User: The target is SdhE from a Rhodospirillaceae bacterium, a small protein that helps attach FAD to succinate dehydrogenase. The binder is a nanobody. Both are numbered sequentially along the chains shown here.

Target sequence: MPAPLDIRRRQVRFRCWHRGTREMDLLLGRFADEHLVDLTEEGLGQLEALLEAPDPQLYAWYSGREPVPATYDTFVMRLFKNFRFTPPQP
Starting nanobody: QVQLVESGGGLVQAGGSLRLSCAASGSTEGIYTKGWYRQAPGKQRELVATITKGGGAVYADSVKGRFTISRDNAKNTVYLQMNSLKPEDTAVYYCRHTLRRGIGTDFYWGQGTQVTVSS

The two are predicted to dock like this:
Amino acid sequence: MPAPLDIRRRQVRFRCWHRGTREMDLLLGRFADEHLVDLTEEGLGQLEALLEAPDPQLYAWYSGREPVPATYDTFVMRLFKNFRFTPPQP
Amino acid sequence: QVQLVESGGGLVQAGGSLRLSCAASGSTEGIYTKGWYRQAPGKQRELVATITKGGGAVYADSVKGRFTISRDNAKNTVYLQMNSLKPEDTAVYYCRHTLRRGIGTDFYWGQGTQVTVSS
């Protein structure tokens, strides 16, 4: 039995905020807070799949240091790459 | 507090064009992202186009190549140029501004403007 969409959104939000480093928590967590509530089920699935990638790889795609593979070049990935994150200053 | 007013909706024949406007009033400090969303009857609201403060734009696949989001910062106005309209574009179109305040995120929505595309 598939989880209701609102439960999936809360689970994805938790995953975004709990990546294990402050910078990745803020990047993905703030992205989720801006977009997650308005993702369709397809978009939510795209984000779920994206979060399975290792964080160093995800950041390399986000920053443009590595090209995004076709498999991950989704609507959500394009939203993520367009998201502006300003890390805390030392 | 930000207030958003959409305009430019209406009835148009398939293949036609409309330009939506979203004028913002009130305190616009902290606005980071502006976007257009649409909701057809009985369907989930979906993002149509978004533009960031730096000018980067993202479009839903269903409208890419047909719609263009733009802004006029002097007028605090964001636009959606909709070309080659199809009956499936029929929806209420909403403007949204996203503000960041510290670590918090606030959304401001317009009341929506109806777009109806007849075949």

What does the site look like?

Advisor: It is a helical surface beside a loop. The target offers acids (Asp33, Glu34, Asp38), bases (Arg30, Arg78, Arg84) and greasy or aromatic residues (Phe75, Leu79, Phe83, Phe85). In the starting model, the nanobody's Arg96 and Arg100 pair with the acids, while its Val58 packs on Phe75, Arg78, Leu79 and Asn82. Structures and outcomes here are all computed, not measured: each verdict on binding reflects how a structure prediction model scores the interface. The template is the best design so far, and a trial replaces it only if it scores better.

User: Trial 1 puts phenylalanine in place of Tyr32 in CDR1 and glutamate in place of Gly56 in CDR2. What happens?

Advisor: The pair is predicted to be damaging. In the template, Tyr32's side chain hydrogen-bonds to the backbone of target Arg84, and Gly56's backbone bonds to target Asn82. Phenylalanine has no hydroxyl to keep the first bond, a likely part of the loss. The variant's own placement is too uncertain to read new contacts from. The template stays.

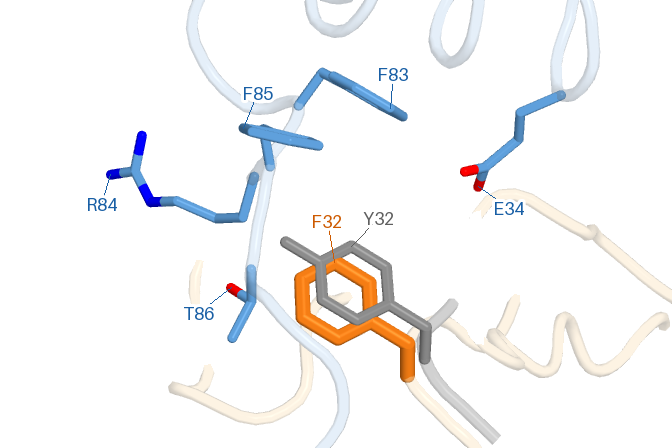
Phenylalanine in place of Tyr32, near target Phe83, Arg84 and Phe85; the old side chain is gray, the new one orange and the target's residues blue. Throughout, dashed lines are the polar contacts of just the one model drawn; a bond that most other predictions lack is treated as absent in the text.

User: Trial 2 makes three mutations: leucine in place of Gly56, isoleucine in place of Val58, and phenylalanine in place of Ile103 in CDR3.

Advisor: Binding is much less likely, by the model. Val58 sits against target Phe75, Arg78, Leu79 and Asn82, and Ile103 only grazes target Arg30. Isoleucine is as greasy as valine but larger, so crowding is one possible reason. With no dependable pose for the variant, the three effects can't be separated. The template is unchanged.

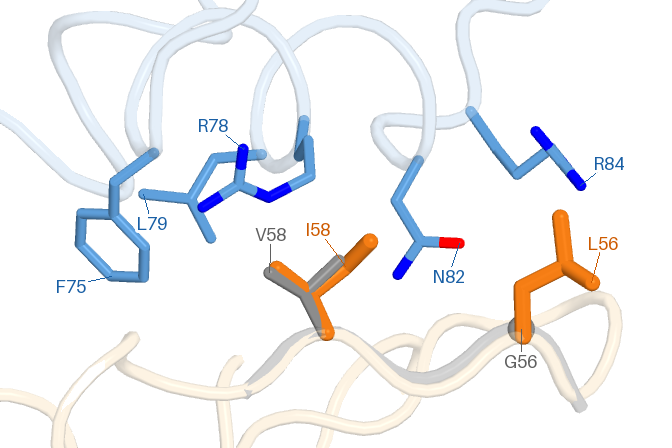
Isoleucine in place of Val58 and leucine in place of Gly56, laid onto the earlier design's pose, near target Phe75, Leu79 and Asn82.

User: Trial 3 has proline in place of Val58, threonine in place of Ile103, and asparagine in place of Thr105, another CDR3 residue.

Advisor: The modelled interface deteriorates. Ile103 and Thr105 make only slight contact in the template, with target Arg30 and Asp33, whereas Val58 packs broadly. Proline's rigid ring may not replace that packing, though the model settles on no clear pose that would show it. None of the three is kept.

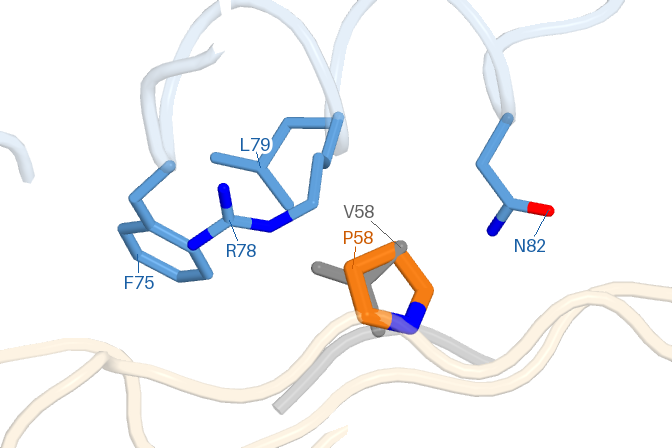
Proline in place of Val58, near target Phe75, Arg78, Leu79 and Asn82.

User: Trial 4 tries histidine in place of Val58 and asparagine in place of Phe107, at the end of CDR3.

Advisor: This is predicted to be strongly damaging. Val58 covers the greasy patch around target Phe75 and Leu79, and Phe107 packs on target Glu34. Both replacements are more polar, which probably suits the patch at 58 poorly. The variant's pose is unreliable, so the blame can't be divided. The template carries on as before.

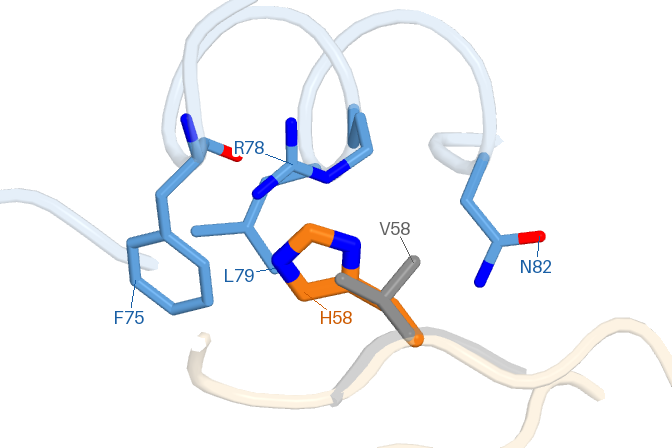
Histidine in place of Val58, laid onto the earlier design's pose, near target Phe75, Arg78, Leu79 and Asn82.

User: Trial 5 combines phenylalanine in place of Tyr32, asparagine in place of Thr52 in CDR2, and tryptophan in place of Arg100 in CDR3.

Advisor: Together they are predicted to be advantageous. Arg100 gives up its salt bridge with target Glu34, but Trp100 packs on target Arg30, Phe83 and Phe85. Phe32 packs on Phe83 and Arg84, and Asn52 hydrogen-bonds to both the side chain and backbone of Asn82. Aromatic side chains plausibly suit this aromatic loop, though the trial doesn't isolate any one mutation. All three enter the template.

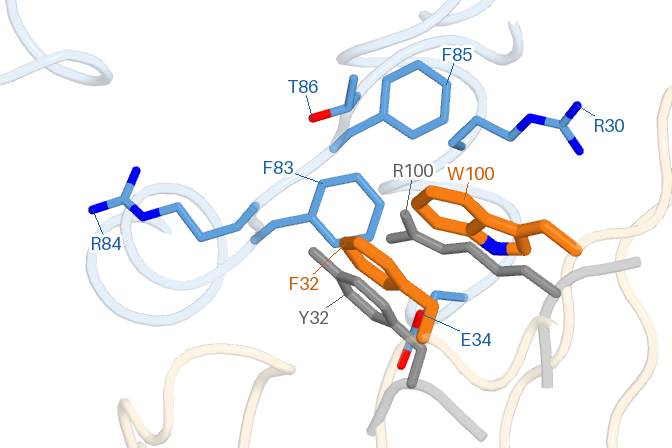
Tryptophan in place of Arg100 and phenylalanine in place of Tyr32, near target Arg30, Phe83, Arg84 and Phe85.

User: Trial 6 places valine in place of Thr98 and tyrosine in place of Phe107, both in CDR3.

Advisor: The model makes binding far less likely. Thr98 hydrogen-bonds to target Glu34; Val98 still packs there but cannot make that bond with its side chain, a probable cost. Tyr107 gains a hydrogen bond to the backbone of target Asp33, yet Trp100 loses its packing on Phe85. Neither mutation is kept.

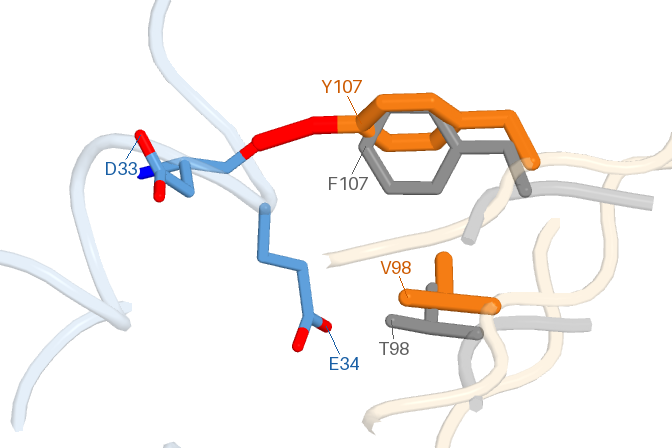
Tyrosine in place of Phe107 and valine in place of Thr98, near target Asp33 and Glu34.

User: Trial 7 swaps in leucine in place of Phe32, isoleucine in place of Trp100, and tyrosine in place of Thr105.

Advisor: A large predicted loss. Phe32 and Trp100 both pack on target Phe83 in the template, and Trp100 also covers Arg30 and Phe85. Leucine and isoleucine are greasy but not aromatic, so they may stack less well on this loop. The variant has no trustworthy pose, and Tyr105 may contribute too. The template holds.

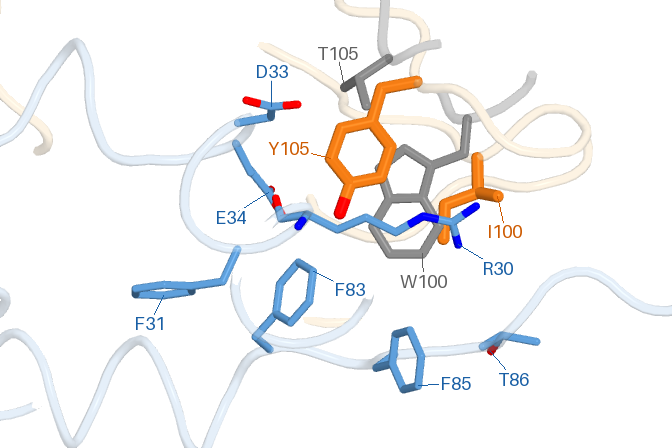
Tyrosine in place of Thr105 and isoleucine in place of Trp100, near target Arg30, Asp33, Phe83 and Phe85.

User: Trial 8 brings proline in place of Ala57 in CDR2, serine in place of Ile103, and lysine in place of Phe107.

Advisor: Binding is less likely, by the model. Lys107 does reach target Asp33 and Glu34, hydrogen-bonding to their backbones. Elsewhere, Thr33 loses its hydrogen bond to Glu34, Asn52 loses one to Asn82, and Trp100 no longer packs on Phe83. Those losses may outweigh the gain, but which mutation causes them is unclear. The template remains.

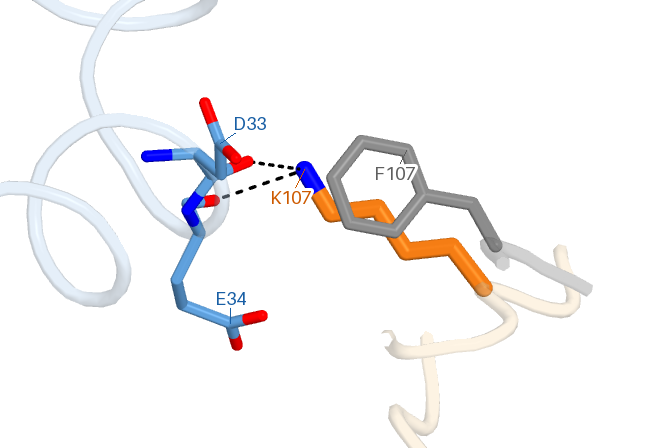
Lysine in place of Phe107, near target Asp33 and Glu34.

User: Trial 9 pairs leucine in place of Arg96 with serine in place of Gly102, both in CDR3.

Advisor: The modelled interface deteriorates badly. Arg96 forms salt bridges with target Glu34 and Asp38 and hydrogen-bonds to Glu34's backbone; Gly102's backbone bonds to target Arg30. Leucine carries no charge to answer the two acids, which likely matters. The variant's pose is too uncertain to show more. Arg96 and Gly102 stay.

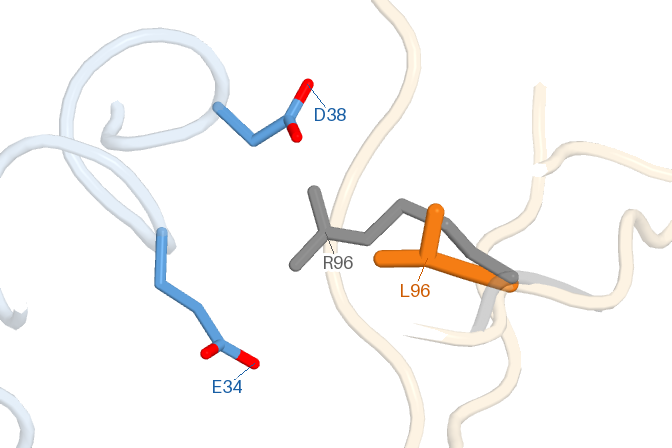
Leucine in place of Arg96, laid onto the earlier design's pose, near target Glu34 and Asp38.

User: Trial 10 puts valine in place of Ile31 in CDR1, aspartate in place of Gly54 in CDR2, and serine in place of Thr98.

Advisor: The set is predicted to be advantageous. Residue 31 touches nothing on the target before or after. Asp54 forms a new salt bridge with target Arg84, a pairing of opposite charges that may help. Ser98 keeps the hydrogen bond to Glu34 but not the packing, while Thr33 loses its bond to Glu34 and Trp100 its packing on Phe83. All three mutations join the template, without separate credit.

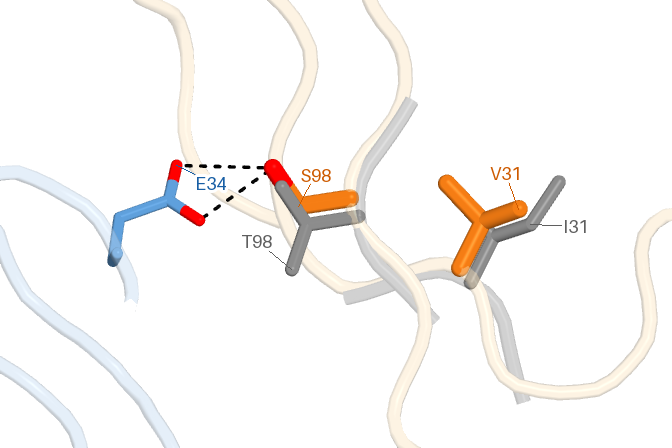
Serine in place of Thr98 and valine in place of Ile31, near target Glu34.

User: Trial 11 has lysine in place of Phe32 and tyrosine in place of Arg96.

Advisor: This is predicted to be severely damaging. Phe32 packs on target Phe83 and Phe85, and Arg96 holds Glu34 and Asp38. The pair places a charge beside the aromatic loop and removes one facing the acids, a poor match on both counts. No reliable new contacts can be read. The template keeps Phe32 and Arg96.

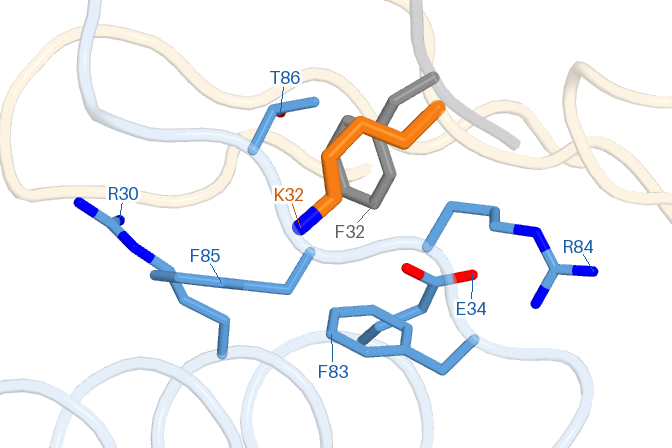
Lysine in place of Phe32, near target Glu34, Phe83, Arg84 and Phe85.

User: Trial 12 sets alanine in place of Thr33 in CDR1 and histidine in place of Phe107.

Advisor: Binding is more likely, by the model. His107 still packs on target Glu34 and adds a hydrogen bond to it, a polar contact phenylalanine's side chain could not make. Ala33 merely brushes Glu34, where Thr33 packed, and Asn52 and Lys53 stop packing on Arg84. The hydrogen bond may help, but the pair is untested apart. Ala33 and His107 are carried forward.

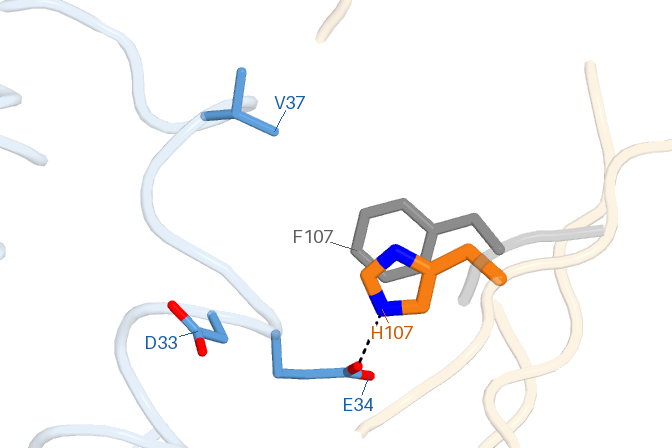
Histidine in place of Phe107, near target Asp33, Glu34 and Val37.

User: Trial 13 tests isoleucine in place of Ala33 and histidine in place of Asp54.

Advisor: A heavy predicted loss. Asp54 makes only light contact with target Arg84 in this template, and His54 actually packs on it. Ile33, however, touches nothing, and Phe32 loses Phe85, nanobody Arg45 its salt bridge with Asp38, and Gln44 its hydrogen bond to Leu39's backbone. Isoleucine's extra bulk may disturb the fit. The template is kept.

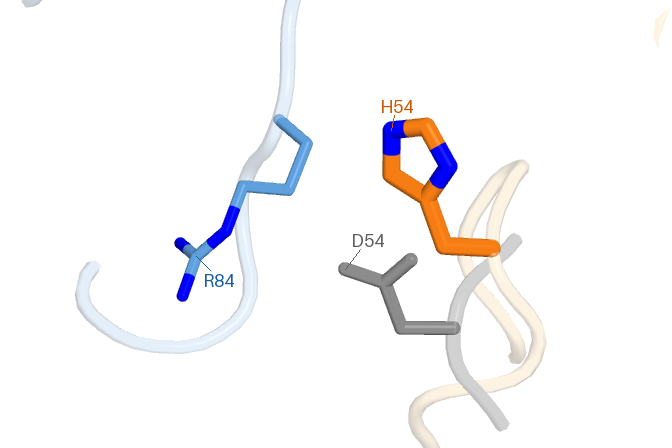
Histidine in place of Asp54, near target Arg84.

User: Trial 14 puts threonine in place of Ser98 and glutamate in place of Ile103.

Advisor: The pair is predicted to be strongly damaging, and the contacts don't explain why. Thr98 keeps the hydrogen bond to target Glu34 and adds packing, Glu103's backbone bonds to Arg30, and Asp54 regains its salt bridge with Arg84. The only listed loss is Phe32's packing on Glu34. Ser98 and Ile103 remain.

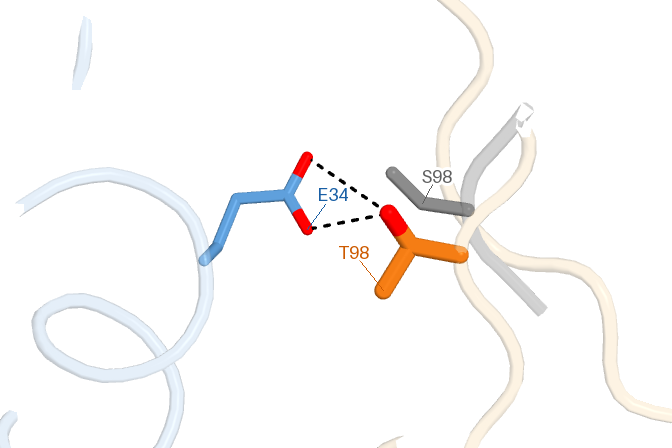
Threonine in place of Ser98, near target Glu34.

User: Trial 15 introduces asparagine in place of Gly30 in CDR1, glutamate in place of Gly56, and tyrosine in place of Ile103.

Advisor: These are predicted to be tolerated, with no real change. Residue 30 makes no target contact either way. Glu56 keeps its backbone bond to Asn82 and adds a salt bridge with target Arg84, and Tyr103's backbone bonds to Arg30. Against that, Phe32 and Trp100 lose packing on Phe85, so gains and losses may cancel. With no improvement, the template stands.

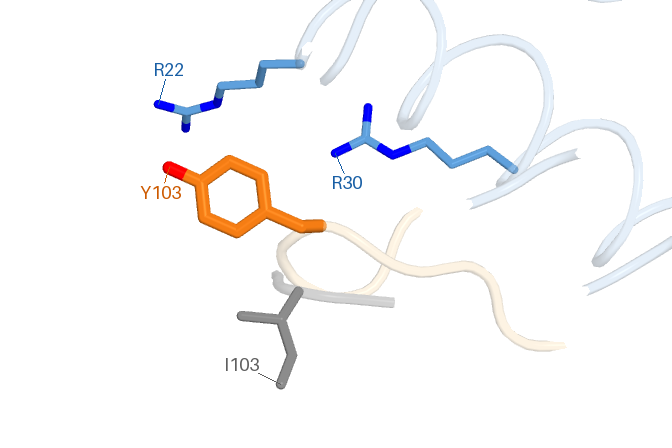
Tyrosine in place of Ile103, near target Arg22 and Arg30.

User: Trial 16 makes glutamine of Ala57, methionine of Arg96 and arginine of His107.

Advisor: The modelled interface deteriorates. Met96 barely meets target Glu34, losing the salt bridges to Glu34 and Asp38. Arg107 forms salt bridges with those same acids, but the trade still scores worse, perhaps because one arginine now does the work that Arg96 and His107 shared. Gln57 touches Asn82 as lightly as Ala57 did. All three are dropped.

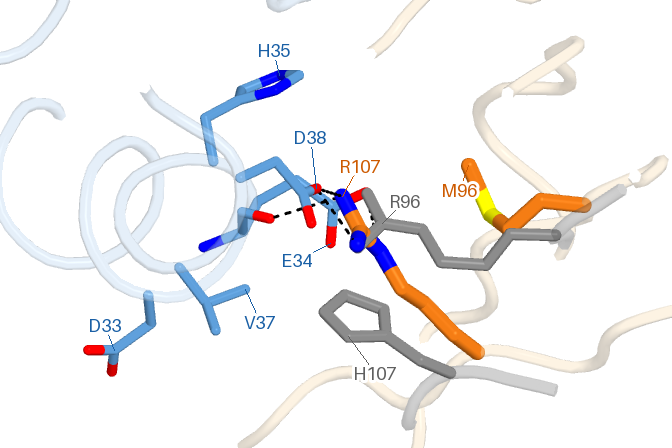
Arginine in place of His107 and methionine in place of Arg96, near target Asp33, Glu34 and Asp38.

User: Trial 17 has leucine in place of Phe32, histidine in place of Arg96, and phenylalanine in place of Thr105.

Advisor: Binding is far less likely, by the model. Phe32 packs on target Glu34, Phe83 and Phe85, and Arg96 pairs with Glu34 and Asp38. Leucine lacks the aromatic ring, and histidine is shorter and less reliably charged than arginine, so both anchors are probably weakened. The pose is not dependable enough to separate them from Phe105. The template persists.

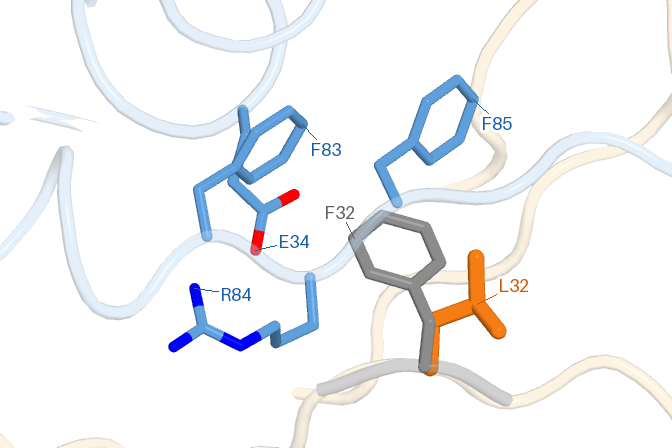
Leucine in place of Phe32, laid onto the earlier design's pose, near target Glu34, Phe83, Arg84 and Phe85.

User: Trial 18 sets glycine in place of Ala33 and glutamine in place of Ser98.

Advisor: Another large predicted loss. Ala33 only skims target Glu34, while Ser98 hydrogen-bonds to it. Glutamine is polar too, but longer, and may not fit the space serine occupies. The model offers no firm pose to confirm that, and glycine's share is unknown. Ala33 and Ser98 stay.

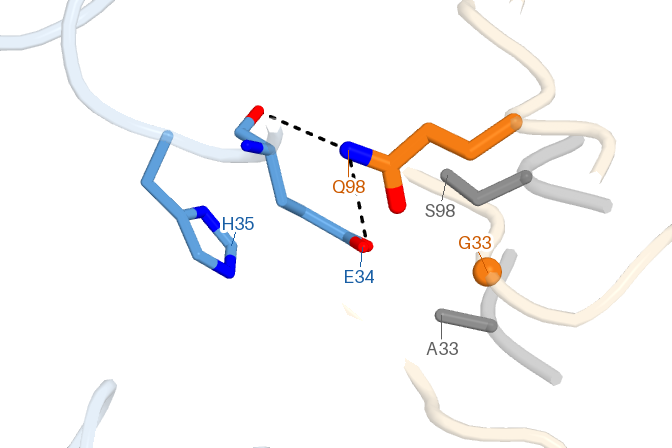
Glutamine in place of Ser98 and glycine in place of Ala33, near target Glu34 and His35.

User: Trial 19 puts glutamine in place of Asn52, asparagine in place of Ala57, and phenylalanine in place of Trp100.

Advisor: The trio is predicted to be tolerated, scoring about level with the template. Phe100 still packs on target Arg30, Phe85 and Pro87, losing Pro88 but regaining Phe83, which fits a site that accepts either aromatic ring. Gln52 swaps its hydrogen bonds to Asn82 for one to Arg84's backbone. Asn57 changes little. The template is not replaced.

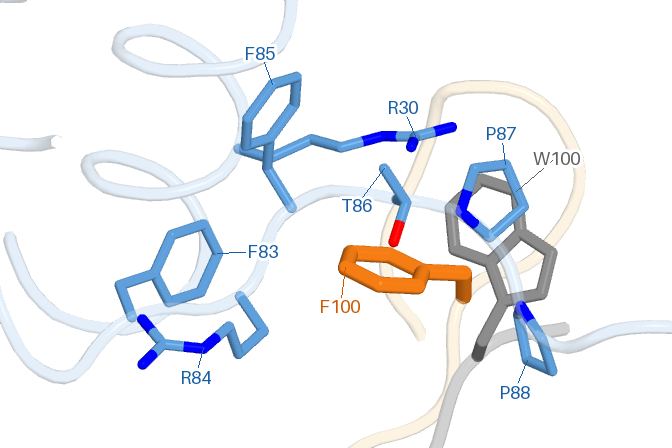
Phenylalanine in place of Trp100, near target Arg30, Phe83, Phe85, Pro87 and Pro88.

User: Which design stands as the overall best?

Advisor: The template from trial 12, with Val31, Phe32, Ala33, Asn52, Asp54, Ser98, Trp100 and His107. Its predicted binding is far better than the starting design's, and its modelled interface is confident. Whether it really binds is unknown.

Final nanobody: QVQLVESGGGLVQAGGSLRLSCAASGSTEGVFAKGWYRQAPGKQRELVATINKDGGAVYADSVKGRFTISRDNAKNTVYLQMNSLKPEDTAVYYCRHSLWRGIGTDHYWGQGTQVTVSS

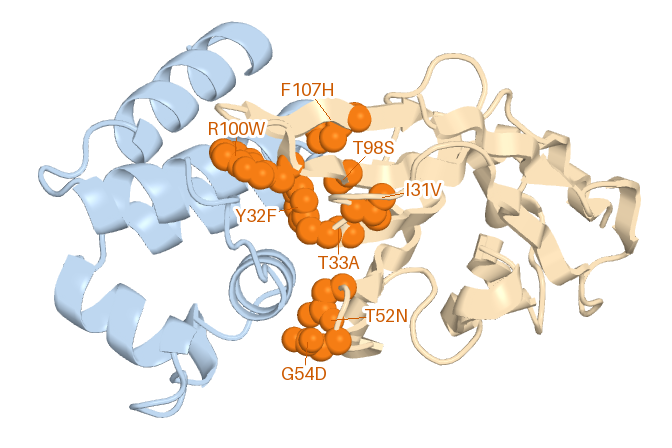
The whole final complex, with the target pale blue, the nanobody pale orange, and the side chains that differ from the start shown as orange spheres.

User: So what does this target want from a binder?

Advisor: The predictions favor four things, with the caution that every trial combines mutations.

First, a positive charge facing target Glu34 and Asp38. Arg96 fills that role, and leucine, tyrosine, methionine and histidine there all appear in losing trials.

Second, aromatic rings against the loop at Phe83 to Pro88. At 100, tryptophan arrives in an improving trial and phenylalanine is tolerated, while isoleucine appears in a heavy loss. At 32, phenylalanine is favored in the later templates; leucine and lysine fare badly in combination.

Third, a compact, greasy residue at 58, over Phe75 and Leu79. Valine stays, since isoleucine, proline and histidine all come with losses.

Fourth, modest polar groups around Glu34 and Asn82. Ser98, His107 and Asn52 supply hydrogen bonds, although glutamine at 52 is tolerated. At 107, asparagine, tyrosine, lysine and arginine all sit in losing trials. At 98, valine and glutamine do too, as does threonine when it replaces serine, so a hydrogen bond alone is not enough. Nearby, Ala33 seems best left small: isoleucine and glycine both accompany large losses.

Asp54 is less certain. It arrives with an improvement, but its salt bridge to Arg84 is absent from the final model. The predictions also give little reason to alter Ile103 or Thr105, where no trial brings a gain. What to avoid, above all, is giving up Arg96, the aromatic pair or Val58 for a new contact elsewhere.